# Shaping a helical minibinder for FliJ

A site built from long helices poses a chemical problem: its aromatic and aliphatic side chains lie among polar and charged ones, and a binder has to cover the former without stranding the latter away from water. The target here is the flagellar protein FliJ from Enterococcus rivorum, and the binder is a 75-residue miniprotein that meets it with two helices. All structures and binding outcomes are computed, and none has been checked by experiment.

Target sequence: MGEQVLRKKLLGIAEAQDENRQDIRLQEENIAQLDSIYTQQNQFFNELQGKWQEHELGSYLAEARDELNYCQQKSLELVTDEMEQFLYEKKNLVDQEEKATEELRFFLSAPSDKKEELKDVY

Starting binder: MRRRRLARVLQFLLDNLRSFLEPVETILGFLSGRRSGSPEDTEFERELRNVFDPWWKKIQDLIDTIIRRFLRERR

Co-folded model of the target and the binder:
Amino acid sequence: MGEQVLRKKLLGIAEAQDENRQDIRLQEENIAQLDSIYTQQNQFFNELQGKWQEHELGSYLAEARDELNYCQQKSLELVTDEMEQFLYEKKNLVDQEEKATEELRFFLSAPSDKKEELKDVY
Amino acid sequence: MRRRRLARVLQFLLDNLRSFLEPVETILGFLSGRRSGSPEDTEFERELRNVFDPWWKKIQDLIDTIIRRFLRERR
């Protein structure tokens, strides 16, 4: 009875870990795609500014570059913040798994009357 | 909550696209107003396409992915 409760808890933790792992993988792909997009934007804009820097449009290009950089920064902050949340949840799930595993190990190694005590705690 | 985060990422991506495309359109409009067929203007337009087309494809793919995730969450 207490053993089944602990094993069900571990199964739920494993399912959450699988979902978390998938979330991390997808977010890594999103960050890589954004980085590739922004790297190409920056390379193109470097060429544009180099060609037109001393032209009357040079100050316009400098202001446009600042706005571009701002949008790049904000989008990357959002996806990075979400990744940090996934990594924090990963740590939480590992801690939960370790605790539940230790509780199951103690339950399985205890004499029968101690198993009744551990069951009452839960 | 994931739906709101997807919408915010999409909004900044669209703002990024506007901030990128407006300078490009301004330069092209300036060149078109000069009615220039010079080798320098032709070379710039070719360089623009060589960089822009692959970049635009990546943007479209990312937007499609975000929209599909957004629509799936509406189910």

Each variant is built on the incumbent, the best design so far, and compared with it. Edits always refer to binder positions.

## N16S and I59T

Binder Asn16 rests against target Tyr38 and hydrogen-bonds to Gln41, while binder Ile59 meets target Ile37. The predicted effect of the paired edits on binding is neutral, and the starting design stays. Although the pose shifts, Ser16 keeps the Gln41 bond and Thr59 still meets Ile37, which may explain the tolerance.

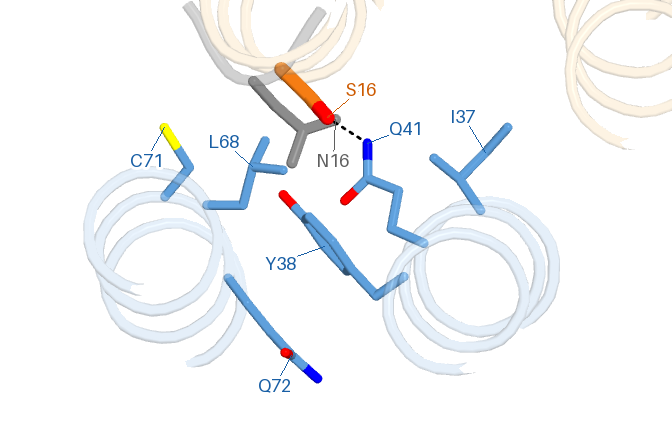
N16S near target Tyr38 and Gln41, with the old side chain gray, the new one orange and target residues blue. Only one of the repeated predictions is pictured each time, with dashes for its possible hydrogen bonds; the discussion ignores those that don't recur across predictions.

## F30E, F44Y and D64E

Binder Phe30 lies against target Trp52, His55 and Leu57, and binder Phe44 against target Lys51; binder Asp64 has no steady partner. Against the incumbent, the prediction reads better, and all three edits carry forward. Tyr44 adds packing and a hydrogen bond with Trp52, while Glu30 keeps the old contacts despite the like charge of target Glu56 nearby. The new hydroxyl is a plausible contributor, but its effect is not isolated.

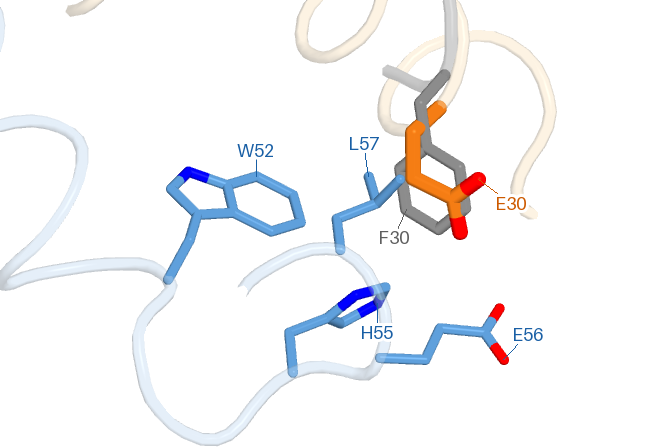
F30E beside target Trp52, His55, Glu56 and Leu57.

## D15A and R74A

Binder Asp15 only grazes target Cys71, and binder Arg74 sits in a loop without lasting target contact. According to the prediction, the edits make the binder no better or worse at holding FliJ, so neither is kept. Contacts are unchanged, suggesting that these charges contribute little.

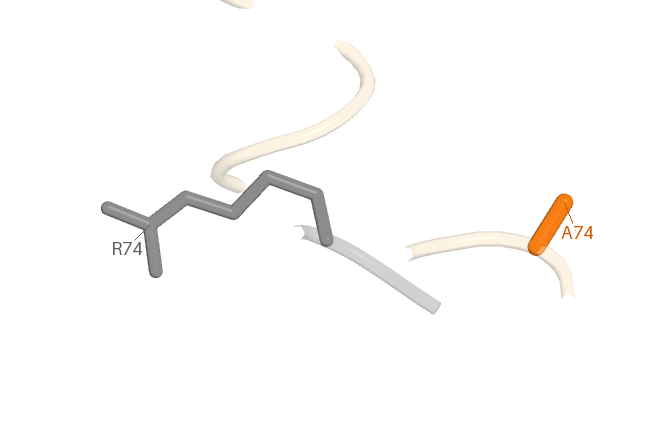
R74A, with the old binder laid onto the new pose and no target residue close enough to draw.

## V9L and T26A

On helix 1, Val9 contacts target Leu78 and Val79, and Thr26 both touches and hydrogen-bonds to target Tyr60. In the model this variant looks like an improvement, and it becomes the incumbent. Leu9 reaches target Ser75 and Val79, and Ala26 stays against Tyr60 without the bond. Leucine's longer reach may help, and the threonine hydroxyl appears dispensable.

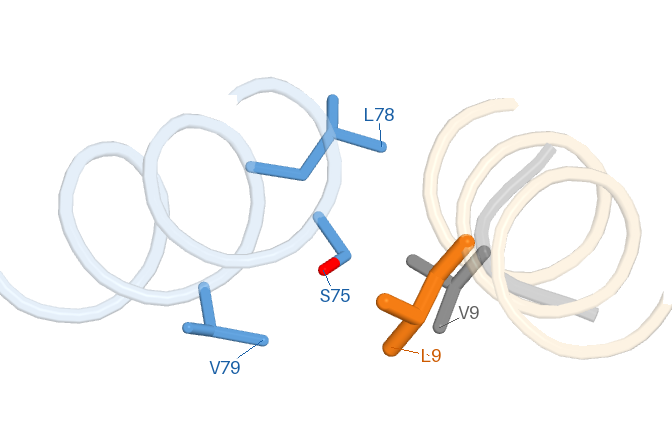
V9L with target Ser75, Leu78 and Val79.

## P23V, W55S and I59W

Binder Pro23 nestles among target Phe45, Tyr60 and Ala64. On helix 2, Trp55 covers target Ile37 and Gln41, and Ile59 also meets Ile37. The edits leave a weaker predicted binder and are dropped. Val23 loses Ala64, Ser55 trades its packing for a hydrogen bond to target Gln40, and Trp59 adds target Tyr38. The lost coverage probably outweighs the gains.

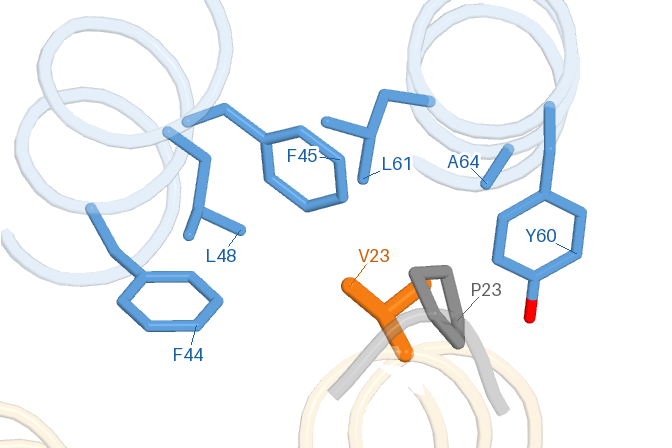
P23V among target Phe45, Tyr60 and Ala64.

## M1R, L31D and V51Y

Binder Met1 has no regular partner, while Leu31 contacts target Trp52 and Val51 contacts target Phe44. Carrying these edits, the binder is greatly impaired in predicted binding, and the incumbent stands. No reliable pose emerges. A carboxylate against an indole, or crowding by the larger tyrosine, could be responsible.

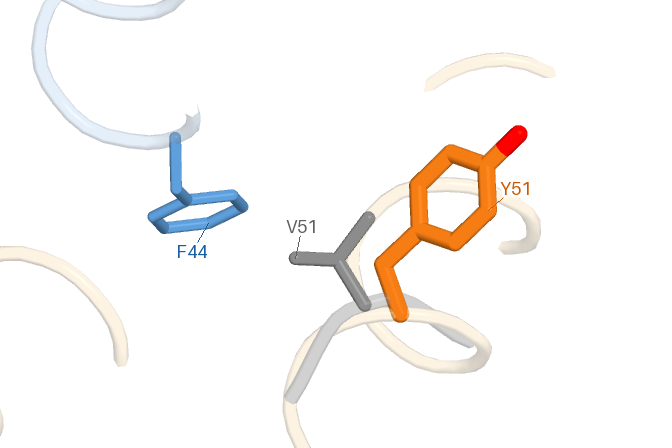
V51Y near target Phe44, with the variant laid onto the earlier design's pose.

## L9K, N16F and W55L

Binder Leu9 meets target Ser75 and Val79, Asn16 bonds to target Gln41, and Trp55 covers target Ile37 and Gln41. The computed call on this set is strongly unfavorable, and it is discarded. The binder cannot be placed with confidence. Possible costs include a charge at a nonpolar contact, a lost hydrogen-bonding group and the missing indole.

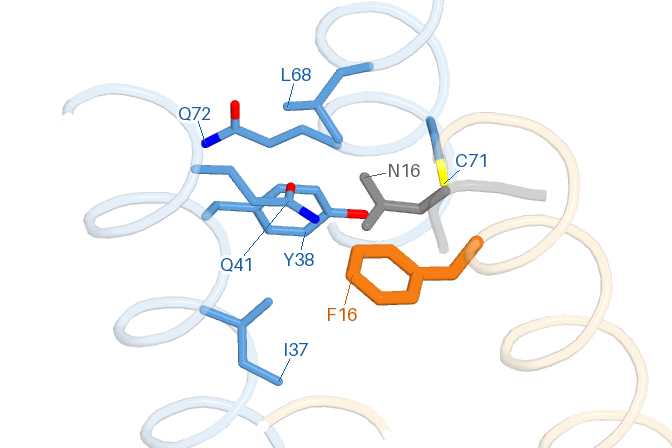
N16F with target Tyr38, Gln41 and Cys71.

## R5N, A26G and L62Q

Binder Arg5 forms a salt bridge with target Glu82 and a hydrogen bond with Gln85. Binder Ala26 touches target Tyr60, and binder Leu62 lies along target Asn30, Gln33, Leu34 and Ile37. Relative to the incumbent, the prediction is far worse, and nothing is kept. The pose is uncertain, but each edit has a plausible price: asparagine lacks the charge, glycine loosens helices, and glutamine makes a nonpolar contact polar.

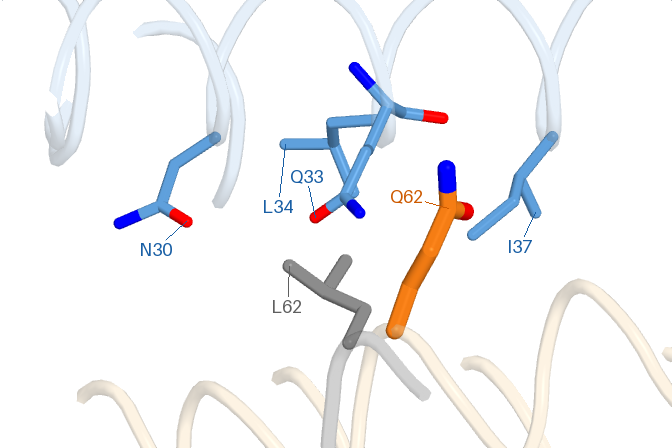
L62Q near target Asn30, Gln33, Leu34 and Ile37, with the variant laid onto the earlier design's pose.

## F20S and R34I

Binder Phe20 sits among target Gln41, Phe44, Phe45 and Leu68, whereas Arg34, in a binder loop, just brushes target Trp52. The prediction makes this variant far worse at holding FliJ, and it is set aside. No dependable complex is modelled. Removing a ring from a largely hydrophobic cluster seems the likelier cause, though the edits are not separated.

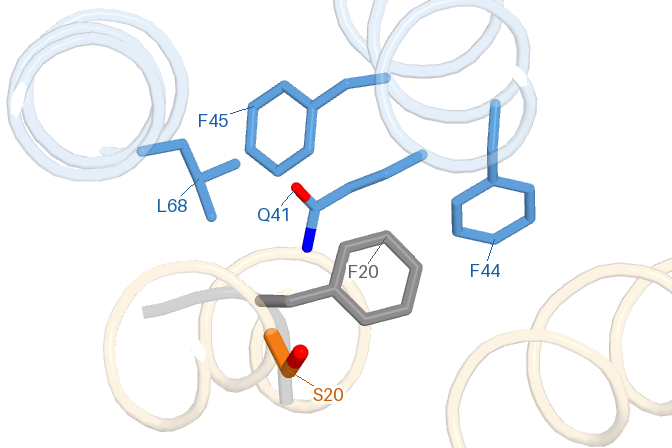
F20S among target Gln41, Phe44, Phe45 and Leu68, with the variant laid onto the earlier design's pose.

## L9R and Y44F

Binder Leu9 contacts target Ser75 and Val79; binder Tyr44 leans on target Lys51 and Trp52, hydrogen-bonding to the latter. As modelled, the pair looks like a step backward and is dropped. The pose shifts: Arg9 forms salt bridges with target Asp81 and Glu82, and binder Phe44 moves toward target His55 and Leu57, still touching Trp52 but without the bond. The new ion pairs apparently fail to repay the disturbed fit.

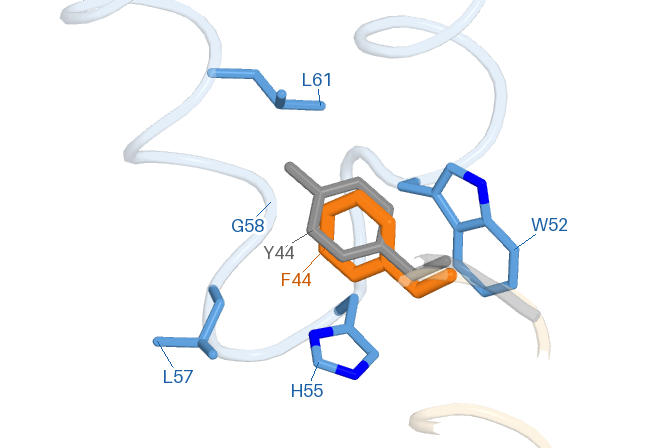
Y44F near target Trp52, His55 and Leu57, with the old binder laid onto the new pose.

## R2K, E22K and L48K

Binder Arg2 and Glu22 lightly touch target Glu82 and Tyr60, respectively, while binder Leu48 presses against target Phe44. The edits leave a much weaker predicted binder, so the incumbent stays. Lys2 and Lys22 remain marginal, Lys48 finds no steady partner, and binder Tyr44 loses its hold on target Lys51 and Trp52. Charge at position 48 may loosen this stretch of helix 2.

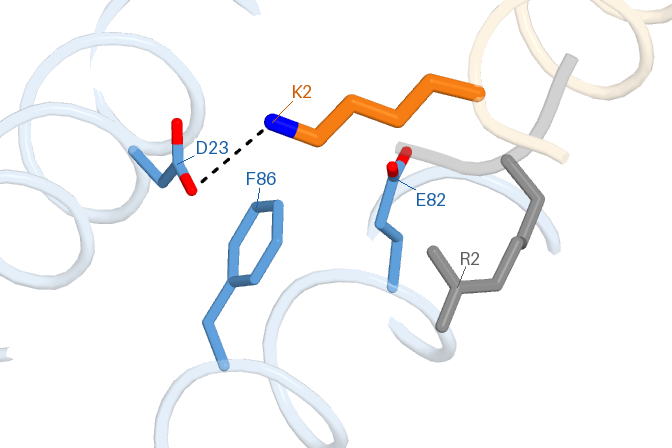
R2K with target Asp23, Glu82 and Phe86.

## R8M, P23Y and L48T

Binder Arg8 lies against target Leu78, Pro23 against target Phe45, Tyr60 and Ala64, and binder Leu48 against target Phe44. With these edits, predicted binding is severely impaired, and none is retained. In a shifted pose, Met8 disengages, Tyr23 swaps Phe45 for target Glu67, and Thr48 moves to target Leu48 and Trp52. Binder Leu9 also loses its contacts. The bulky tyrosine may push helix 1 out of register.

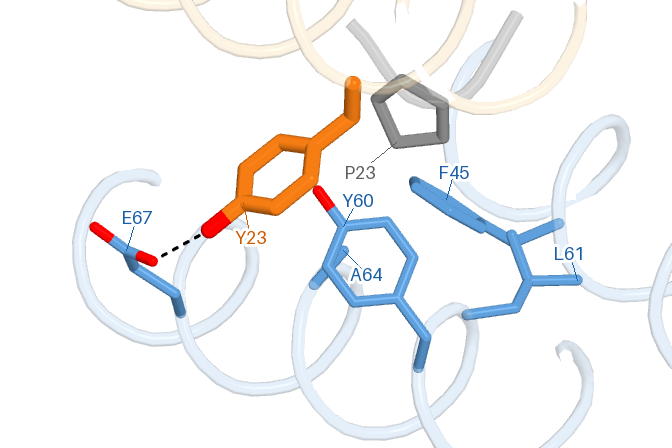
P23Y with target Phe45, Tyr60, Ala64 and Glu67.

## I27L

Binder Ile27, on helix 1, fits among target Leu48, Trp52 and Leu61. The predicted effect of this lone edit is unfavorable, and isoleucine stays. Leu27 keeps target Leu48 and Trp52 but exchanges Leu61 for Leu57. Since the two side chains are isomers, the position of the branch probably matters.

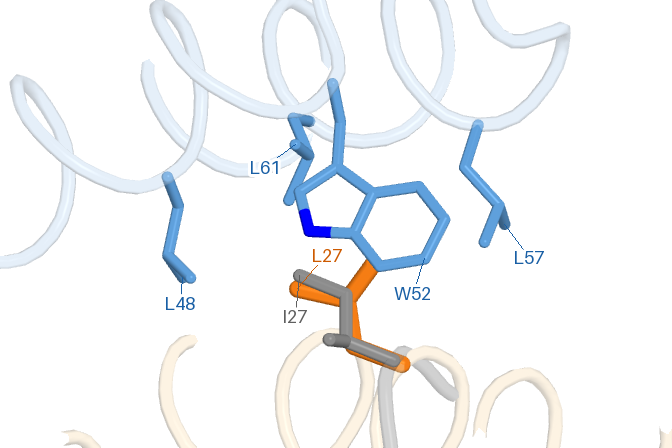
I27L among target Leu48, Trp52, Leu57 and Leu61.

## R69Q

Binder Arg69, late in helix 2, hydrogen-bonds to target Gln27. Compared with the incumbent, the computed result is better, and the edit carries forward. Gln69 bonds to target Asn30 instead, while binder Arg2 gains contact with target Phe86 and binder Asn16 with target Cys71. The gain belongs to this edit alone, perhaps because a shorter, neutral side chain lets the helices settle more comfortably.

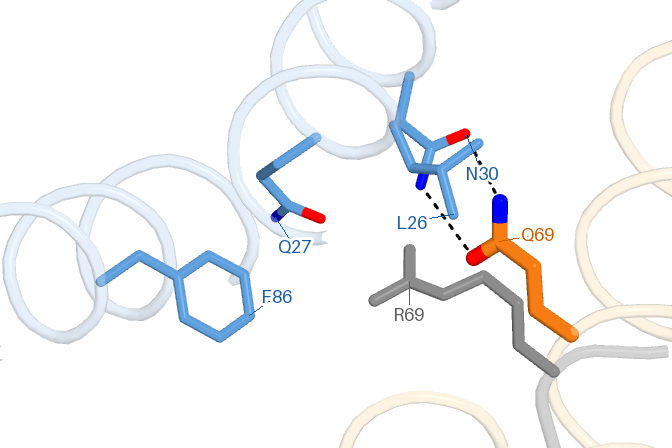
R69Q with target Gln27, Asn30 and Phe86.

## L31A

Binder Leu31, late in helix 1, rests on target Trp52. According to the prediction, the edit makes the binder worse at holding the target, and leucine is retained. Ala31 scarcely reaches the ring, suggesting that a methyl group covers too little of it.

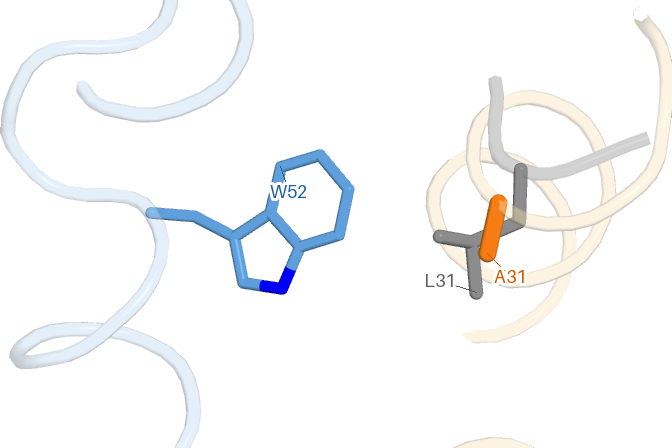
L31A beside target Trp52.

## I27V and Y44L

Binder Ile27 contacts target Leu48, Trp52 and Leu61, and binder Tyr44 contacts target Lys51 and Trp52. In the model the variant looks like a setback and is not adopted. Val27 no longer reaches Leu61, and Leu44 keeps its neighbors but cannot hydrogen-bond to Trp52. Either loss could matter, and each echoes an earlier variant at the same position.

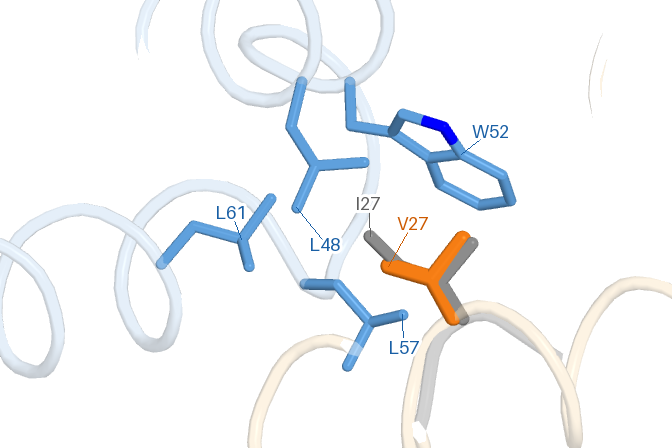
I27V with target Leu48, Trp52 and Leu61.

## R2F and F12Q

Binder Arg2 forms a salt bridge with target Asp23 and lies against Glu82 and Phe86; binder Phe12 covers target Lys74 and Ser75. The edits leave a far weaker predicted binder and are discarded. Without a trustworthy pose, the lost ion pair and the lost ring at position 12 remain only candidate explanations.

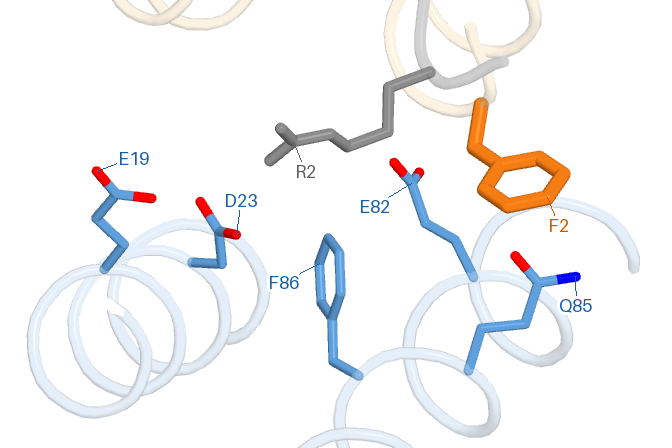
R2F with target Asp23, Glu82 and Phe86.

## S19D and V51G

Binder Ser19 sits against target Glu67 and Leu68, and binder Val51 against target Phe44. Carrying both edits, the binder is heavily impaired in computed binding, and the incumbent stands. The pose shifts, Asp19 has no stable contact, and Gly51 only skims target Gln41 and Phe44. Repulsion from Glu67 and lost nonpolar packing are both plausible causes.

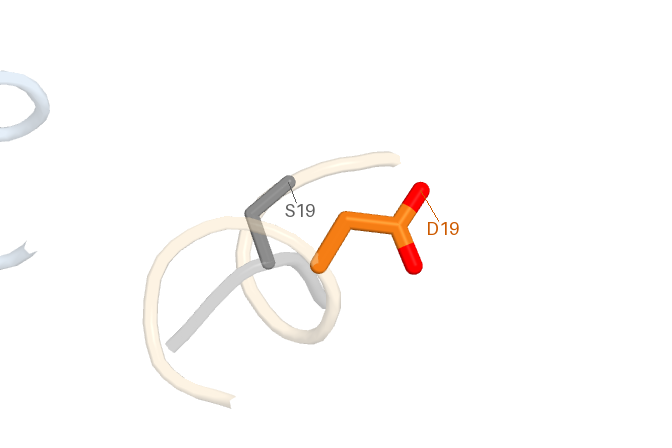
S19D, with the old binder laid onto the new pose and no target residue near enough to draw.

## V9L, T26A, F30E, F44Y, D64E and R69Q together

The best design carries these six edits. It is predicted to bind far better than the starting design, and its interface is modelled with confidence.

Final binder: MRRRRLARLLQFLLDNLRSFLEPVEAILGELSGRRSGSPEDTEYERELRNVFDPWWKKIQDLIETIIRQFLRERR

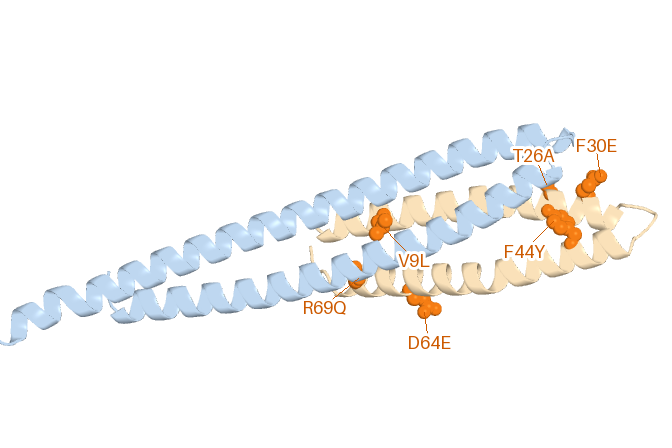
The whole final complex, with the target pale blue, the binder pale orange and side chains that differ from the start as orange spheres.

## What FliJ wants from a binder

The predictions favor a nonpolar core. Binder Phe20, Leu48 and Val51 cover target Phe44, while the binder's compact Pro23 and Ala26 sit against target Tyr60. Around target Trp52, the preferred binder residues are isoleucine at 27 and leucine at 31, both supported by single edits, and a hydrogen-bonding tyrosine at 44. Further along, binder Leu9 and Phe12 cover the region of target Ser75, and binder Trp55 and Leu62 the stretch from target Gln33 to Gln41.

Polar groups are favored toward the ends of the chain: binder Arg2 and Arg5 near target Asp23, Glu82 and Gln85, and glutamine over arginine at 69, facing target Asn30. Binder position 16 appears suited to a small hydrogen-bonding partner for target Gln41.

The predictions argue against charge at binder positions 9, 31 and 48, an acid at 19, bulk at 23, glycine at helical contacts, and polar replacements for the rings at 12, 20 and 55. These warnings come from combined edits, so they are less certain than the preferences at 27, 31 and 69.